A lone histidine sits in a loop between two helices of the target, a DNA alkylation repair enzyme from Lactobacillaceae. Its ring can both stack against aromatic side chains and form hydrogen bonds, and an antibody Fv was modelled on the surface around it. All structures and outcomes described here were computed, and none was measured in an experiment.

Target sequence: MRATDKWVRRVGIMLQLGWKERTDSQYLQTAILANQGDEDFFIQKAIGWALRDYSKVNPEWVRTFVANHALSALAQREGCKYL

Starting Fv: VH: EVQLQESGPSLVKPSQTLSLTCSVTGDSITSGFWSWIRKFPGNKLEYMGYINFDGSTYYHPSLKSRISITRDTSKNQHYLQLSSVTTEDTATYYCANLARFYWGEGTLVTVSA VL: DIVLTQSPATLSVTPGDSVSLSCRASQSVSDFLHWYQQKSHESPRLLIKYAKTLASGIPSRFSGSGSGTDFTLSINSVETEDFGMYFCQQAHSQPTTFGGGTKLEIK

Predicted structure:
Amino acid sequence: MRATDKWVRRVGIMLQLGWKERTDSQYLQTAILANQGDEDFFIQKAIGWALRDYSKVNPEWVRTFVANHALSALAQREGCKYL
Amino acid sequence: EVQLQESGPSLVKPSQTLSLTCSVTGDSITSGFWSWIRKFPGNKLEYMGYINFDGSTYYHPSLKSRISITRDTSKNQHYLQLSSVTTEDTATYYCANLARFYWGEGTLVTVSA
Amino acid sequence: DIVLTQSPATLSVTPGDSVSLSCRASQSVSDFLHWYQQKSHESPRLLIKYAKTLASGIPSRFSGSGSGTDFTLSINSVETEDFGMYFCQQAHSQPTTFGGGTKLEIK
Repeated sequence: MRATDKWVRRVGIMLQLGWKERTDSQYLQTAILANQGDEDFFIQKAIGWALRDYSKVNPEWVRTFVANHALSALAQREGCKYL
Repeated sequence: EVQLQESGPSLVKPSQTLSLTCSVTGDSITSGFWSWIRKFPGNKLEYMGYINFDGSTYYHPSLKSRISITRDTSKNQHYLQLSSVTTEDTATYYCANLARFYWGEGTLVTVSA
Repeated sequence: DIVLTQSPATLSVTPGDSVSLSCRASQSVSDFLHWYQQKSHESPRLLIKYAKTLASGIPSRFSGSGSGTDFTLSINSVETEDFGMYFCQQAHSQPTTFGGGTKLEIK
């Protein structure tokens, strides 16, 4: 049916990987929160990866985000790996 | 259903350590972030800190010298200790998971000689 | 710390009135602003999350608006059970902070 919808959402979450200080945190939070309740493993892994990558340049933003917003256990652990 | 319940002494003398327990049912404290918040007379709320799913802590800078948050995962409990209390620490203390909007019922602790 | 200033401090109304409560942040908190109701001897009850999303089980007479620094909680046709304190909370910056509250009382 619409497998591409999941894949498109995953790409949107990961769009800014490697952007470092150029990351638009407003875009990132919107992408993550739009998929917050998704039970799909790859969506949750993408959330974790995007948070982990951004934490390398803005750890305080990521700490605040994960402390104040509901995330899956997978996304939390992956996002907080270097914190 | 997730429930949080605070417990501990309601009266503490100045210079002593305030100690509270948060008992969590319906969710594991090894998932998410578990916080303490207090409400002073006059309705001012102050965030105190958290312990997260892996045992790491954050403490509000104004309390950092006096606060400790710990846990016992086998009991699914986390604990607040606040040392060297004064009458200005009189407040209703809540445990919470703010990301999921879970709050305990709150417990009033009075610091008085 | 981000300061949240709520106004008015007290709001006296007759049941059936429509009212608006203000929360102003000292710097942008984006949409990470939550509204709670707290009645005497109860824990805070979530009303609105992320500035404008109605929480589960909350009557539709409650609504939220705003973004950035200026936020409004609106109650259309206040009912007697709406009496109590209302707080805003920002979840944008560490530490999270709360407003001083607005007391809604029945005239």

Residues are numbered sequentially along each chain, without an antibody numbering scheme. In the starting model, light-chain F32 and Y50 lay against that histidine, target H69, and against target L33. Heavy-chain A99 and light-chain A91 met target N68, while heavy-chain F33 and Y50 covered target A67. Heavy-chain G32 and F53 reached the helix carrying target Q76.

## Heavy-chain F53M + light-chain Y50L

This pair of replacements was predicted to be very harmful. Heavy-chain F53, in CDR-H2, had rested on target Q76, R77 and C80. Light-chain Y50, in CDR-L2, had lain against target L33 and H69 and hydrogen-bonded to the histidine. The variant could not be placed reliably on the target. Methionine and leucine are hydrophobic but lack a flat ring, and leucine has no hydroxyl, so either replacement could have been responsible.

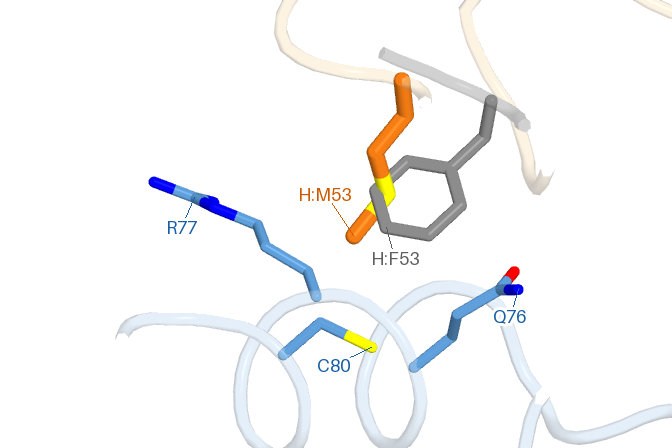
Heavy-chain F53M beside target Q76, R77 and C80, with the old side chain in gray, the new one in orange and target residues in blue. The close-ups each come from a single predicted structure, whose polar contacts are dashed; the description keeps to bonds found in a majority of the models.

## Heavy-chain F53N

With F53N alone, the modelled interaction got weaker. No dependable binding arrangement emerged, so the asparagine's contacts were unknown. A small polar amide probably could not replace the broad surface that phenylalanine offered to target C80 and the aliphatic parts of Q76 and R77. The starting design remained the running best.

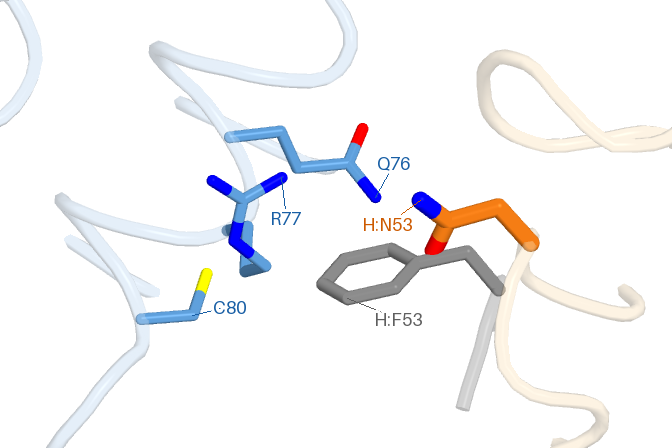
Heavy-chain F53N with target Q76, R77 and C80.

## Heavy-chain G32R

G32R, in CDR-H1, left predicted affinity about where it was. The glycine's backbone had hydrogen-bonded to target Q76, whereas the arginine only grazed target L71, A73 and Q76. The backbone of heavy-chain S31 took over the bond to Q76, and heavy-chain R100 settled against target A70. That exchange may explain why so large a side chain made so little difference. It was not kept.

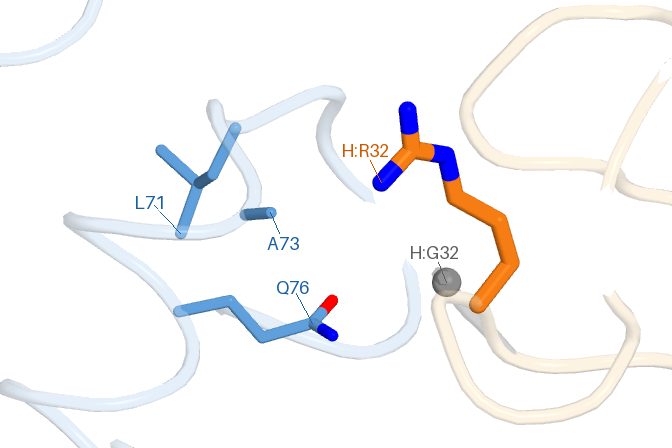
Heavy-chain G32R near target L71, A73 and Q76.

## Heavy-chain S31D + R100P

Together, S31D + R100P were expected to reduce affinity sharply. Heavy-chain S31 had only brushed target A73 and Q76, and R100 had been just within reach of target A70. Such faint contacts did not explain the loss, and the variant gave no trustworthy complex to inspect. Proline may have distorted CDR-H3, or the new negative charge may have been poorly accommodated.

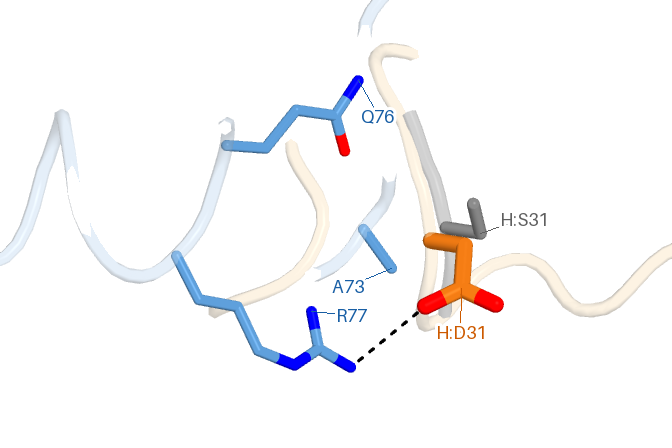
Heavy-chain S31D near target A73, Q76 and R77.

## Heavy-chain A99P + light-chain H92N

The modelled interaction got stronger with A99P + H92N. In CDR-H3, proline retained the alanine's contacts with target N68 and H69 and extended them to A70. Its compact ring plausibly fitted this loop while stiffening the binder's own backbone. Light-chain N92 skimmed target T64, as the histidine had, and also N68. Elsewhere, the backbone of heavy-chain T30 gained a hydrogen bond to target R77, and light-chain S30 lost its bond to target Q26. Neither replacement was tested alone, and both passed into the new running best.

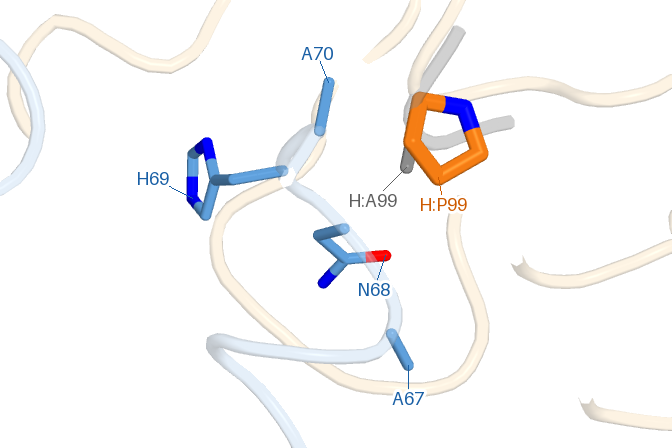
Heavy-chain A99P beside target A67, N68, H69 and A70.

## Heavy-chain P99I

Making P99I in the running best was predicted to do substantial harm. The proline had fitted against target N68, H69 and A70, but with isoleucine no convincing complex was found. Since alanine and proline had both been accommodated, the likely problem was a bulkier, branched side chain in a tight space, perhaps along with a looser backbone. Proline stayed.

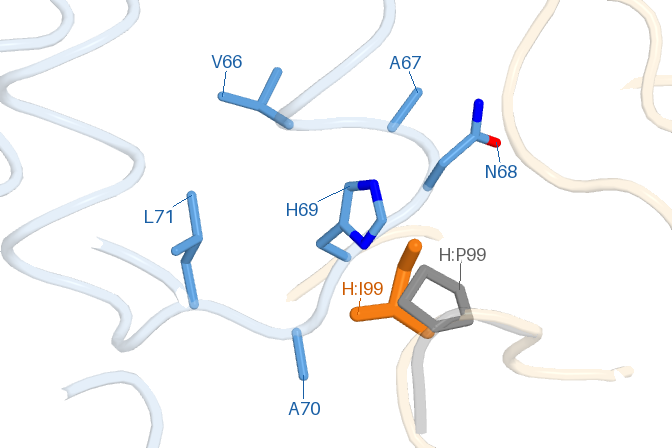
Heavy-chain P99I laid onto the earlier design's pose, with target residues V66 through L71.

## Heavy-chain D54G + light-chain Q94S + T96S

This three-replacement variant was expected to enhance affinity. Heavy-chain position 54 made no lasting target contact as either aspartate or glycine. In CDR-L3, light-chain Q94 had lightly touched target T64 and A67, and the serine lightly touched T64 and N68. Light-chain position 96 remained at the fringe of target N68, and the bond from heavy-chain T30 to target R77 disappeared. The contacts did not account for the gain, although smaller side chains may have eased crowding. All three replacements were carried forward.

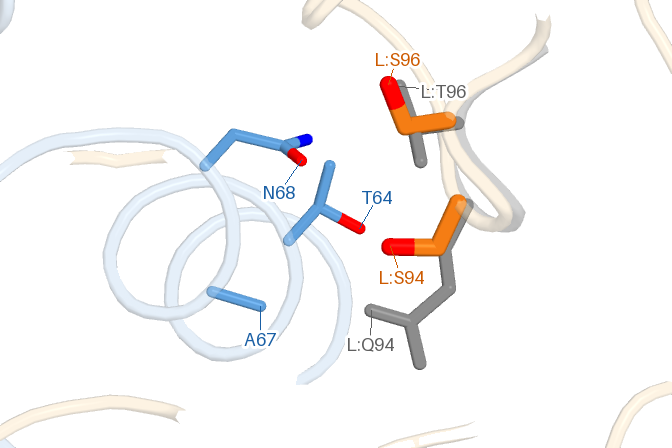
Light-chain Q94S + T96S near target T64, A67 and N68.

## Heavy-chain F33Y + R100V

The modelled interaction became much weaker with F33Y + R100V. Heavy-chain F33 had covered target V66 and A67. By this stage, heavy-chain R100 lay along target A70 and hydrogen-bonded to the backbone of L71. The variant's position on the target was unresolved. Valine has neither arginine's reach nor its hydrogen-bond donors, which offered one explanation, but this pair could not separate that from the effect of tyrosine's added hydroxyl.

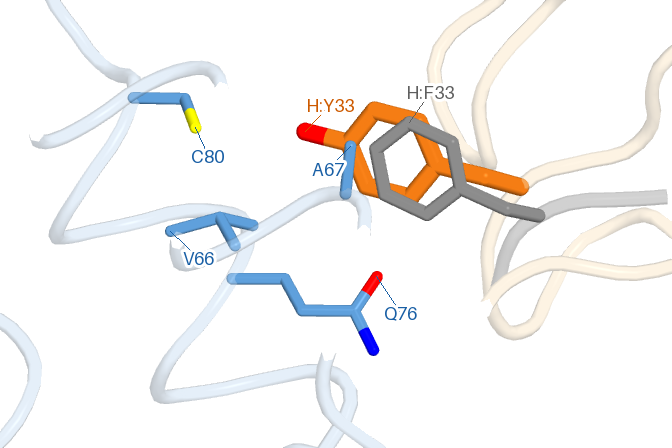
Heavy-chain F33Y with target V66, A67, Q76 and C80.

## Heavy-chain F33Y + P99Q + light-chain F32D

This combination was expected to reduce affinity. Heavy-chain Y33 kept the contacts with target V66 and A67. Heavy-chain Q99 still lay against target N68, H69 and A70, and added hydrogen bonds to Q76 and the backbones of V66 and H69. Light-chain D32 hydrogen-bonded to target H69 but gave up the phenylalanine's packing against Q29, L33 and H69.

Other bonds shifted too. Light-chain S94 gained one to target T64, and heavy-chain S31 replaced G32 as the partner of target Q76. Heavy-chain R100 lost its bond to target L71, and light-chain Y50 lost its bond to H69. The new polar contacts apparently did not repay the lost aromatic cover and displaced bonds, and the running best stood.

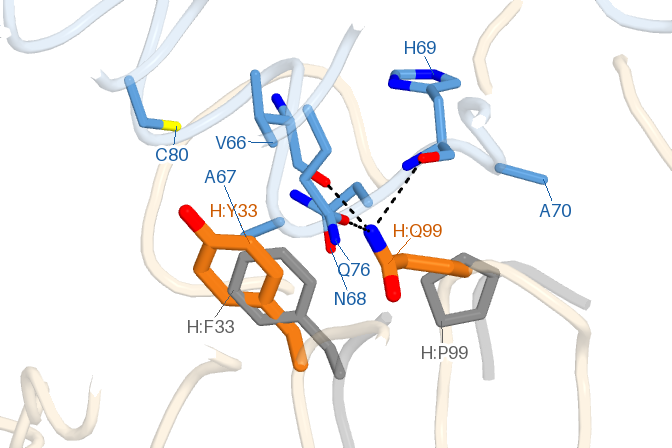
Heavy-chain P99Q + F33Y with target V66 through A70, Q76 and C80.

## Heavy-chain F33Y

On its own, F33Y was predicted to be helpful. The ring sat on target V66 and A67 as before, and light-chain S94 gained a hydrogen bond to target T64. No bond was seen for the new hydroxyl, so the benefit may have come from a subtle shift in how the Fv was seated. This variant became the running best, and it suggested that the accompanying replacements had caused the two earlier losses involving F33Y.

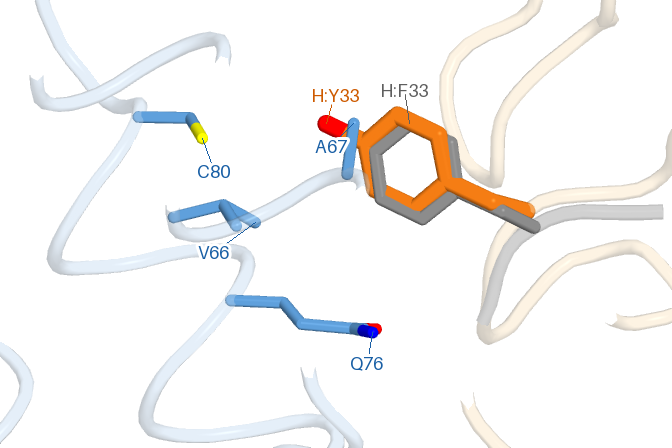
Heavy-chain F33Y alone, beside target V66, A67, Q76 and C80.

## Heavy-chain G32E + Y33V + light-chain Y50D

A large drop in predicted affinity followed G32E + Y33V + Y50D. Heavy-chain G32 had bonded through its backbone to target Q76, and Y33 had covered target V66 and A67. Light-chain Y50 had supplied packing against target L33 and H69 and a bond to the histidine. No credible bound structure was obtained. Removing two aromatic rings while adding two negative charges probably undermined both sides of the interface, though the blame could not be divided.

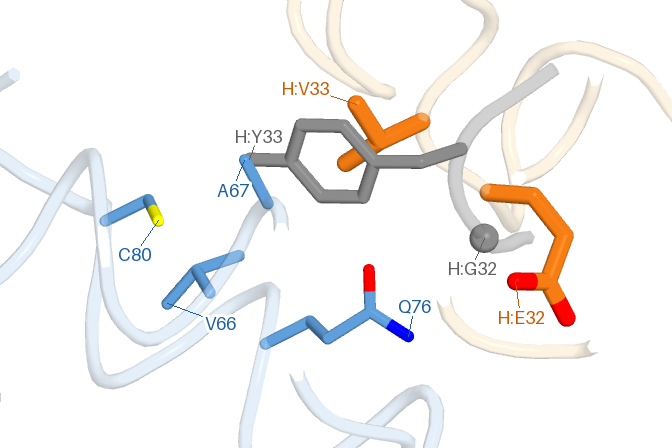
Heavy-chain Y33V + G32E near target V66, A67, Q76 and C80.

## Heavy-chain S31K + light-chain F32Y + A91L

These replacements were predicted to be strongly harmful. Heavy-chain S31 had been peripheral, near target A73 and Q76, while light-chain F32 had lain against target Q29, L33 and H69. Light-chain A91 had sat close against target N68, by now also with a backbone hydrogen bond. The variant had no well-defined placement. Leucine may have been too large for the space beside N68, but the lysine or the tyrosine could also have contributed.

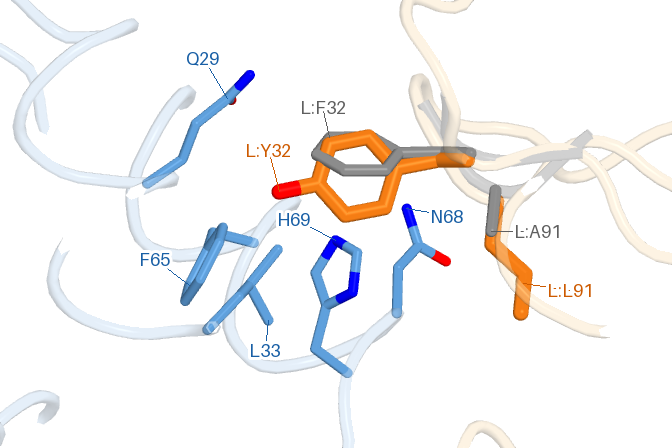
Light-chain F32Y + A91L laid onto the earlier design's pose, with target Q29, L33, F65, N68 and H69.

## Heavy-chain T30R + S31V + G32P

Rewriting this stretch of CDR-H1 made the modelled interaction far weaker. In the running best, the backbone of heavy-chain T30 had regained its bond to target R77, and that of G32 bonded to target Q76. Both bonds vanished. Heavy-chain R30 and V31 found no persistent partner, and P32 merely rested against Q76. Heavy-chain F53 also lost its hold on target Q76 and C80. A reshaped loop, possibly forced by proline, seemed to have disturbed the neighbouring aromatic contact.

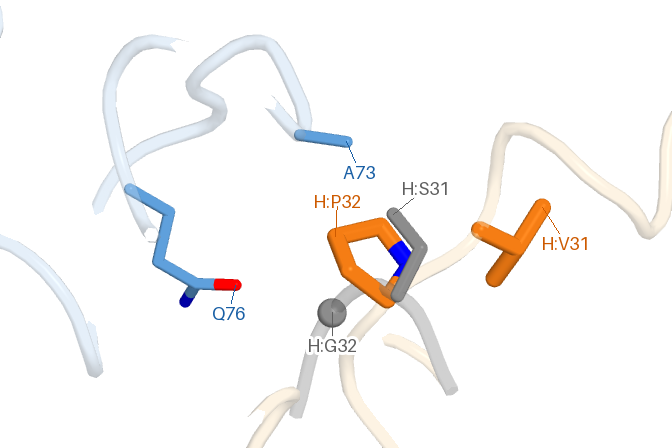
Heavy-chain G32P + S31V near target A73 and Q76.

## Heavy-chain P99Y + light-chain Y50S

P99Y + Y50S was expected to reduce affinity greatly. Both positions had met target H69, heavy-chain P99 along with N68 and A70, and light-chain Y50 along with L33. The resulting complex was too uncertain to interpret. Tyrosine probably crowded the proline's site, while serine was likely too short to replace the ring and hydroxyl at light-chain position 50. Their separate effects remained unknown.

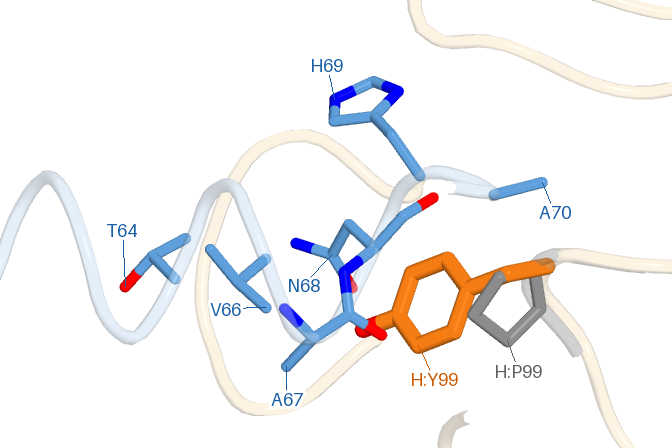
Heavy-chain P99Y laid onto the earlier design's pose, with target T64 and V66 through A70.

## Heavy-chain G32A

G32A was predicted to be harmless, with no clear gain. Alanine made only glancing contact with target Q76 and lost the glycine's backbone bond. As with arginine earlier, heavy-chain S31 supplied that bond instead, and here heavy-chain Y33 also leaned against Q76. The loop appeared able to satisfy Q76 from either of two adjacent positions. Glycine was retained.

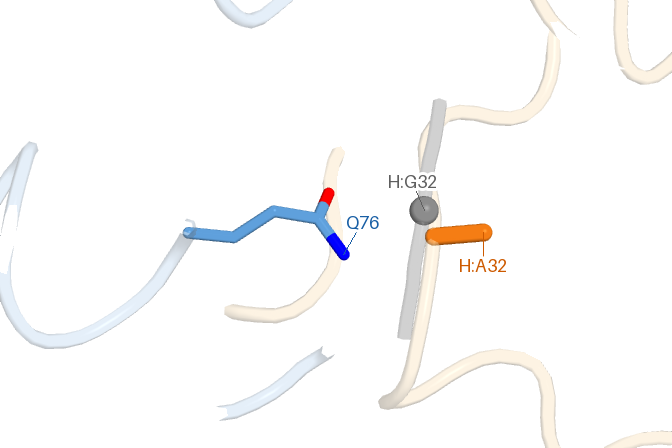
Heavy-chain G32A beside target Q76.

## The final design

The best design overall came from the variant that added F33Y alone. It carried heavy-chain F33Y + D54G + A99P and light-chain H92N + Q94S + T96S. Its predicted binding was much stronger than that of the start, although the modelled interface was only moderately certain.

Final Fv: VH: EVQLQESGPSLVKPSQTLSLTCSVTGDSITSGYWSWIRKFPGNKLEYMGYINFGGSTYYHPSLKSRISITRDTSKNQHYLQLSSVTTEDTATYYCANLPRFYWGEGTLVTVSA VL: DIVLTQSPATLSVTPGDSVSLSCRASQSVSDFLHWYQQKSHESPRLLIKYAKTLASGIPSRFSGSGSGTDFTLSINSVETEDFGMYFCQQANSSPSTFGGGTKLEIK

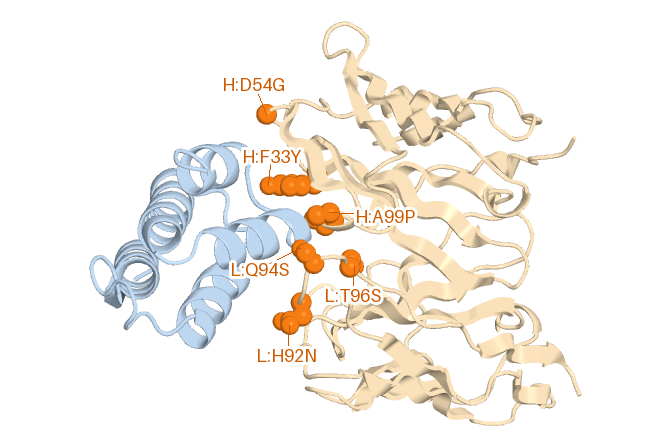
The final complex, with the target in pale blue, the binder in pale orange and side chains that differ from the start as orange spheres.

## What the target wants

The predictions favor aromatic rings around a compact centre. Light-chain F32 and Y50 cover target L33 and H69, with the tyrosine also bonding to the histidine, though neither was changed alone. Heavy-chain position 33 favors tyrosine over phenylalanine against target V66 and A67, alongside heavy-chain Y50 on A67. Heavy-chain position 53 favors phenylalanine over asparagine against target Q76, R77 and C80.

At the centre, the models favor a compact residue such as proline at heavy-chain position 99, against target N68 to A70. Small residues in CDR-L3 also appear suitable, with light-chain A91 beside target N68 and S94 bonding to T64. Around the edge, the best model has heavy-chain R100 reaching the backbone of target L71, and the CDR-H1 backbone bonding to target Q76 and R77. Heavy-chain position 32 tolerates alanine or arginine without predicted benefit.

The predictions argue against isoleucine at heavy-chain position 99. Less directly, because these changes came in combinations, they discourage other bulky residues at the centre, proline at heavy-chain positions 32 and 100, and trading aromatic packing for extra hydrogen bonds.